A histidine held between two prolines marks this site on the target, an N-acetyltransferase domain-containing protein. The binder is a 67-residue minibinder. All structures and binding effects described here are computed, not measured.

Target sequence: MRFRAGHGGDVDALWALRTRCVRELCSSHYPPEAIAPWAASPPPAHYPELLAQGGCIVAEDASGRLLGYGVLDREGNEIDALFVDPDRGGQGIGQALMQRLLARADRARELVVSASLNAVPFYRRVGFVVEREERYPHPCGVALASVRMRRPW

Starting binder sequence: MRRLVAEFEFDGEEYRVILDEDTGLFYVRAEGRSPFYFADLDEALDYLRKMEERGARIIINDLEELR

This is the structural model for those sequences.
Amino acid sequence: MRFRAGHGGDVDALWALRTRCVRELCSSHYPPEAIAPWAASPPPAHYPELLAQGGCIVAEDASGRLLGYGVLDREGNEIDALFVDPDRGGQGIGQALMQRLLARADRARELVVSASLNAVPFYRRVGFVVEREERYPHPCGVALASVRMRRPW
Amino acid sequence: MRRLVAEFEFDGEEYRVILDEDTGLFYVRAEGRSPFYFADLDEALDYLRKMEERGARIIINDLEELR
Repeated sequence: MRFRAGHGGDVDALWALRTRCVRELCSSHYPPEAIAPWAASPPPAHYPELLAQGGCIVAEDASGRLLGYGVLDREGNEIDALFVDPDRGGQGIGQALMQRLLARADRARELVVSASLNAVPFYRRVGFVVEREERYPHPCGVALASVRMRRPW
Repeated sequence: MRRLVAEFEFDGEEYRVILDEDTGLFYVRAEGRSPFYFADLDEALDYLRKMEERGARIIINDLEELR
């Protein structure tokens, strides 16, 4: 397993993995009427620029196959994304990605995330604490139940 | 230059829709959160309409004037 910086050329591959995770992993905690428009969302218009800020980490196997990725939004000091291939869960990929995102975070500010319900146990294991439950007005037009979390330093 | 073009309240939080006139992109954000960028005006209009249907309280809506 190797790690590299992501960039704008990765958008299609990373978004495809993100979409797979929404359909296969988030579906255990959300009704189909939320999953369908959420999974069908296109990448945000700013995604290439966000990936190029130096906060995107891509995990690959020895053959270059995508295993997962994470995105730190450095301007907001916020975890924007953390997605692991659904068939590769339980192999420490998410923790390894998180450690690399933490190394790039601004320790002078709080590190925060709005976690999908299925991801809350993972974020607790890597040091985040729950701040509040919320309903996020997702750009696809649905209100997604999520958990705002922060990570003490 | 950034121009406020809509504002709404949802689940106890205020959200602002901004037009970044330098890039031509619309985005939505709340304080302390990363922005979410739309592809174009039509996507932003559709979003605001859908959020109103889901109970958002519209405070400002100048988006229609930009068509």

The histidine, H138, lies in a target strand that turns through P139 and C140 and returns as G141, V142 and A143.

Trial 1 makes the mutation F36Q in binder strand 4, where the phenylalanine rests against target P44 and P139. The variant is predicted to bind less tightly than the starting design and is dropped. It cannot be placed reliably on the target, but a polar amide is probably a poorer partner for proline rings than an aromatic face.

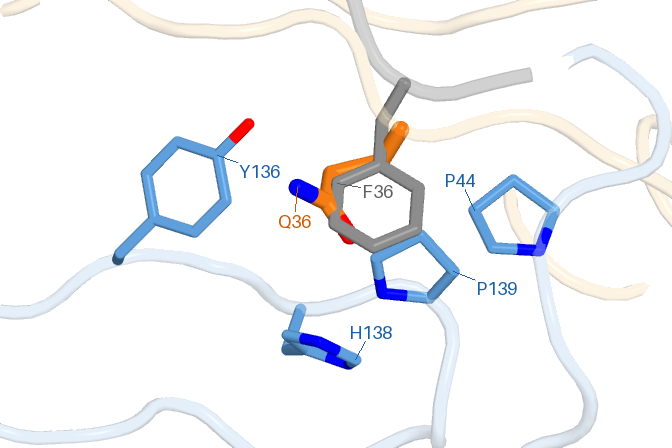
F36Q near target P44, Y136, H138 and P139, with the old side chain gray, the new one orange and target residues blue. Each close-up shows one of several predicted models, with close polar atoms joined by dashes; only those that persist from model to model count as bonds in the text.

Trial 2 tests Y47L in binder helix 1. The tyrosine hydrogen-bonds to the backbone of target P137 and touches H138 and P139. Put simply, Y47L is expected to make the binder stick far less tightly, so tyrosine stays. No dependable bound structure emerges, though the loss of both ring and hydroxyl is a likely cause.

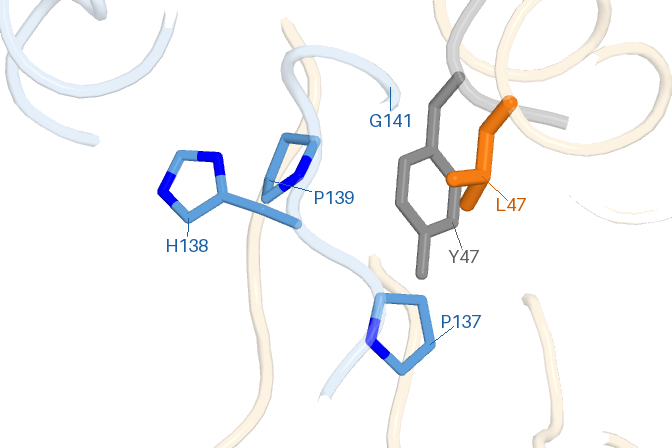
Y47L beside target P137, H138, P139 and G141.

Trial 3 introduces R54M in the same helix, where arginine hydrogen-bonds to the target's G141 backbone and touches V142. With this mutation, predicted affinity climbs, and R54M is kept. Methionine lies along target G141, V142 and A143, suggesting that this nonpolar stretch suits a flexible, uncharged side chain. The gain comes although binder F36 and Y37 lose contact with target P44 and A45, respectively.

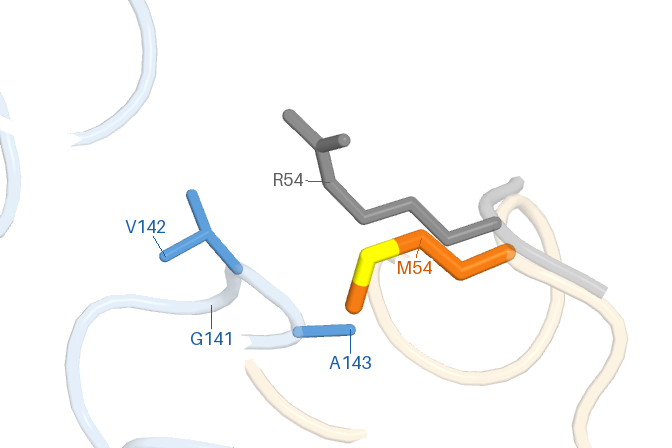
R54M beside target G141, V142 and A143.

Trial 4 reverses a loop charge with R33E. The arginine hydrogen-bonds to target S114 and forms a salt bridge with E134, close to the target's like-charged R132 and R148. R33E weakens modelled binding relative to the best design so far and is discarded. The glutamate sits near target E134, which probably repels it, and binder E13 loses its salt bridge to R132.

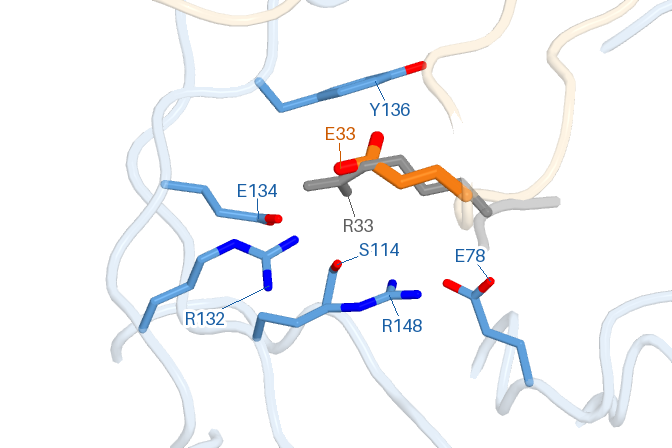
R33E among target S114, R132, E134 and R148.

Trial 5 combines E13D and Y47E. Binder E13, in strand 2, pairs with target R132, while Y47 bonds to the P137 backbone and touches P139. The bottom line is far poorer predicted binding, and neither is kept. The binder's placement is uncertain. Losing the tyrosine could suffice, as in trial 2, but the two effects are not separated.

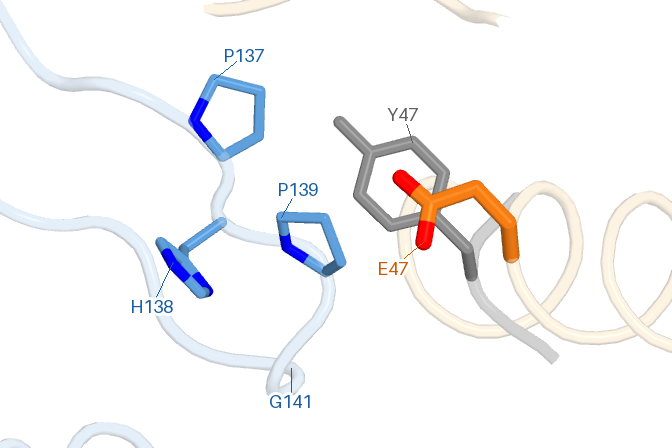
Y47E beside target P137, H138, P139 and G141.

Trial 6 pairs F36E with Y47L, replacing a ring that now touches target Y136 and P139 and the tyrosine bonded to P137. The computed complex is less tight than that of the best design so far, which stands. E36 retains the phenylalanine's neighbors, while L47 meets target P137, H138 and G141 without the hydrogen bond. The contacts do not explain why the penalty is milder than for Y47L alone.

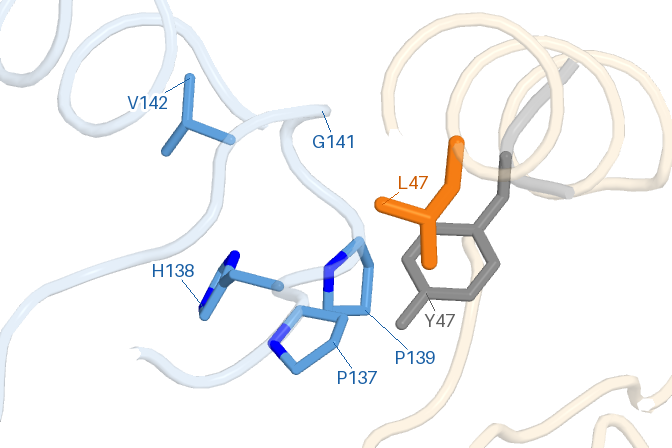
Y47L with target P137, H138, P139, G141 and V142.

Trial 7 makes F10E and D11Q. Binder F10, in strand 1, covers target R135, P137 and A143, and loop residue D11 hydrogen-bonds to the R135 backbone. In short, the binder is predicted to hold on less tightly, and the pair is set aside. Q11 preserves the backbone bond and E10 gains a salt bridge to R135, which apparently cannot replace the ring's nonpolar contacts.

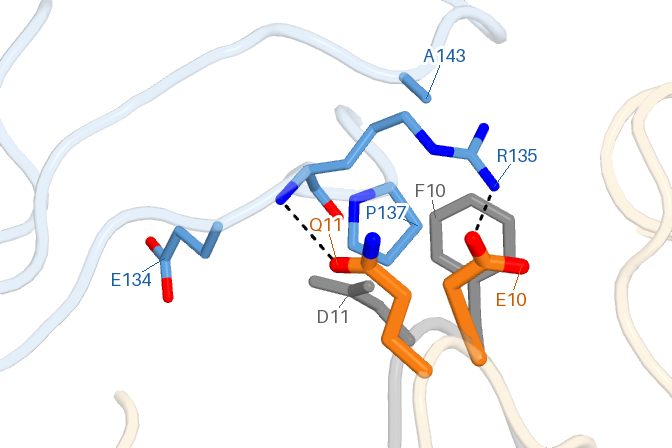
F10E and D11Q near target E134, R135, P137 and A143.

Trial 8 alters binder strand 3 with L25Y and Y27I. L25 touches target A45, whereas Y27 has no lasting contact with the target. Where both mutations are made, computed affinity rises, and both are carried forward. Y25 lies against target A45 and H46 and hydrogen-bonds to E49, while I27 stays off the interface. The tyrosine's added reach is a plausible reason, although neither mutation is tested alone.

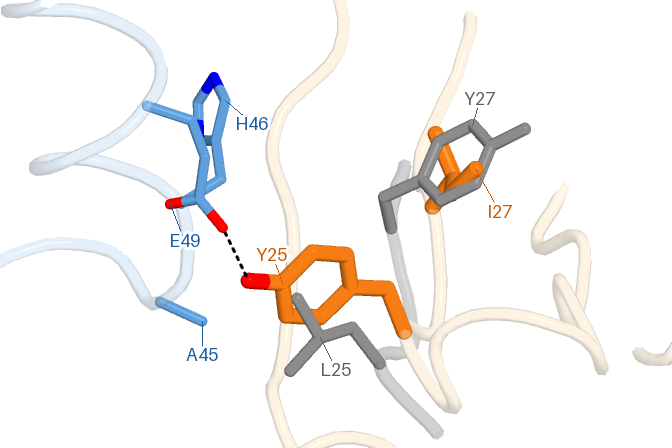
L25Y and Y27I with target A45, H46 and E49.

Trial 9 tests I59L in binder strand 5, at a position with no stable target contact. I59L has essentially no effect on predicted binding and is not adopted. Leucine likewise finds no partner, consistent with a conservative exchange outside the interface.

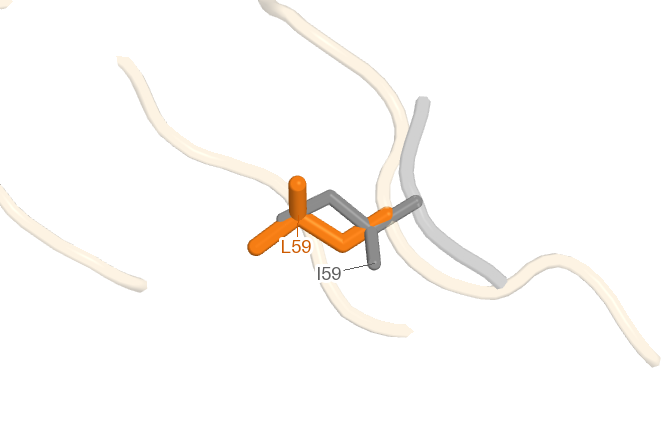
I59L, with no target residue close enough to draw.

Trial 10 places K50T and M54I in the binder helix, where K50 touches target G141 and M54 spans G141 to A143. The net prediction is poorer binding, so both are dropped. T50 still meets G141, but I54 reaches only V142 and A143. The lost contact may matter, as may putting β-branched side chains in a helix.

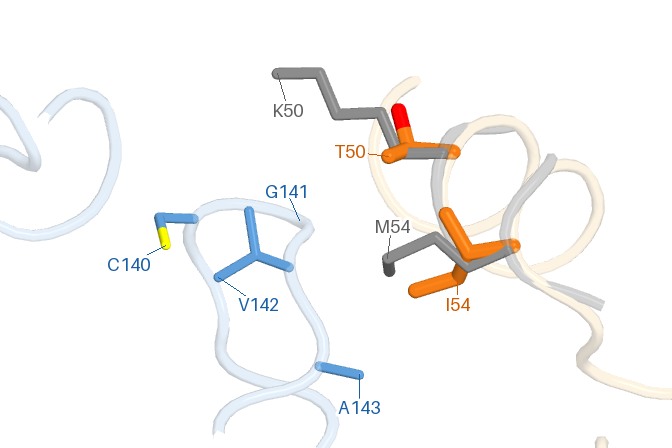
K50T and M54I beside target C140, G141, V142 and A143.

Trial 11 combines V17M in binder strand 2 with E21T in a loop. Neither original residue engages the target consistently. The variant is modelled to bind more tightly than the best design so far and replaces it. The new residues also lack persistent target contacts, so the interface does not explain the gain.

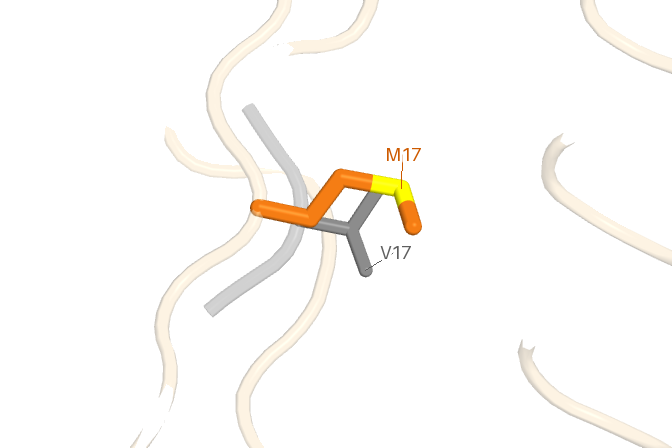
V17M, with no target residue near enough to show.

Trial 12 makes A39L in a binder loop, where alanine only grazes target A45. Simply put, the binder is expected to stick less tightly, and alanine is retained. Leucine makes fuller contact with A45, so the contacts offer no clear reason for the decline.

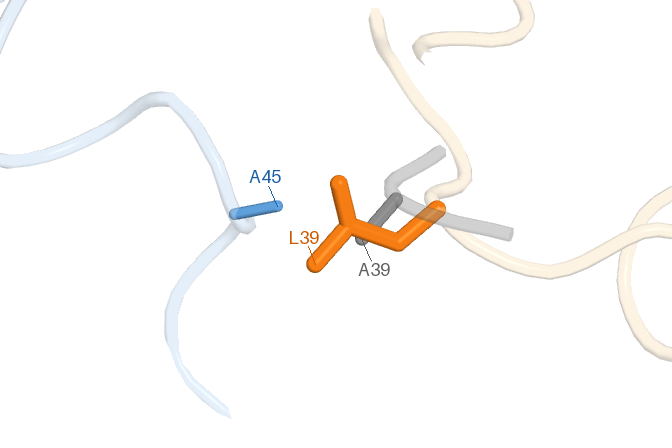
A39L next to target A45.

Trial 13 introduces M54Q, replacing a methionine that now touches target V142 and A143. With this change, predicted affinity climbs, and glutamine is carried forward. It keeps the V142 contact and hydrogen-bonds to the backbone of G141 and A143. A neutral amide seems to combine methionine's flexibility with backbone bonding, without arginine's charge or isoleucine's branching.

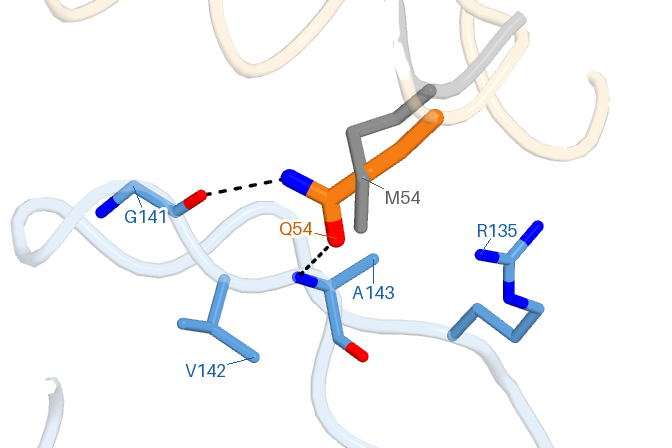
M54Q among target R135, G141, V142 and A143.

Trial 14 removes two binder charges with E13Q and D40N. E13 pairs with target R132 but lies near E134, and loop residue D40 has no regular target partner. The mutations leave computed binding about the same and are not kept. Neither amide holds a target contact, and binder Q54 loses G141 and V142 as M51 gains G141. Relief of repulsion from E134 may offset the lost salt bridge.

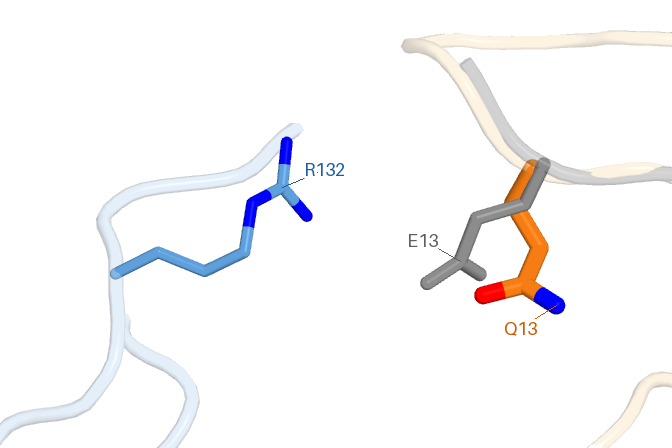
E13Q next to target R132.

Trial 15 tests R29H in binder strand 3, where arginine forms a salt bridge with target E75. Overall, predicted binding is about unchanged, and arginine stays. Histidine loses the bridge, while binder M51 gains contact with target G141 and V142. Either the bridge contributes little or the new contacts compensate.

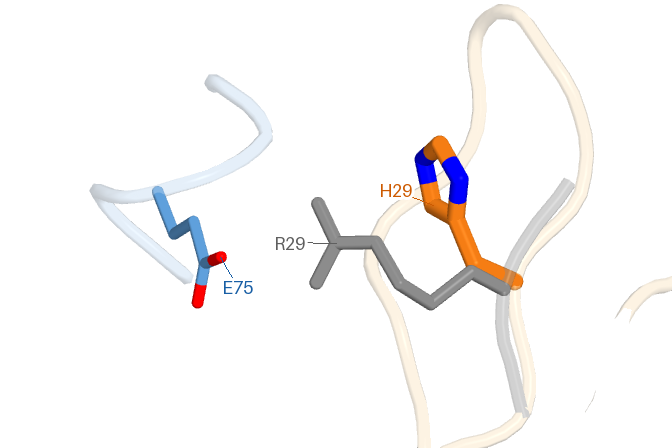
R29H next to target E75.

Trial 16 combines Y15W in binder strand 2 with K50I in the helix. The original residues touch target P137 and G141, respectively. The complex is predicted to be weaker than that of the best design so far, and both are discarded. The new residues keep those contacts and W15 adds target Y136, but binder Q54 loses V142. Extra bulk or β-branching may disturb the fit.

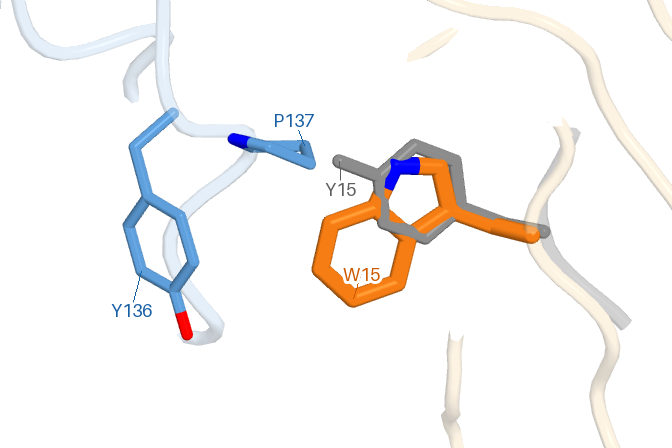
Y15W beside target Y136 and P137.

The best design overall comes from trial 13 and carries V17M, E21T, L25Y, Y27I and R54Q relative to the start. It is predicted to bind far better than the starting design, with a confidently modelled interface.

Final binder sequence: MRRLVAEFEFDGEEYRMILDTDTGYFIVRAEGRSPFYFADLDEALDYLRKMEEQGARIIINDLEELR

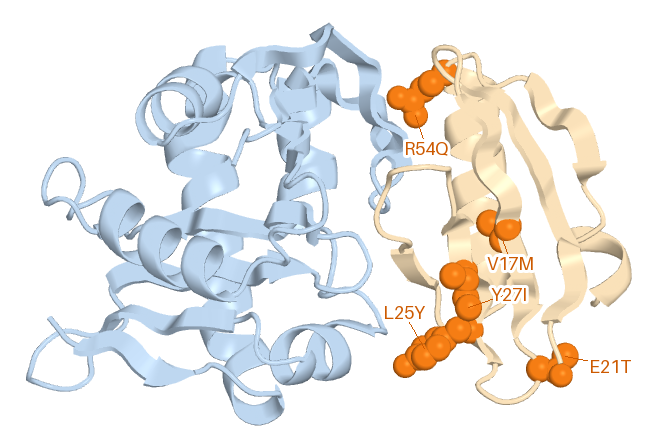
The whole final complex, with the target pale blue, the binder pale orange and side chains that differ from the start as orange spheres.

The predictions favor a binder that surrounds target P137 and P139 with aromatic rings, at binder positions 10, 36 and especially 47, where tyrosine also bonds to the target backbone. At binder position 54 they favor glutamine, whose neutral amide engages the backbone of target G141 and A143. Arginine at binder position 33 suits target E134, and tyrosine at 25, tested only alongside I27, extends the interface to target E49. The salt bridges from binder positions 13 and 29 appear more dispensable.

The predictions disfavor trading those rings for smaller or charged side chains, placing an acid at binder position 33, or enlarging position 39 to leucine. They also caution against β-branched residues at helix positions 50 and 54 and tryptophan at 15, although that evidence comes only from paired mutations.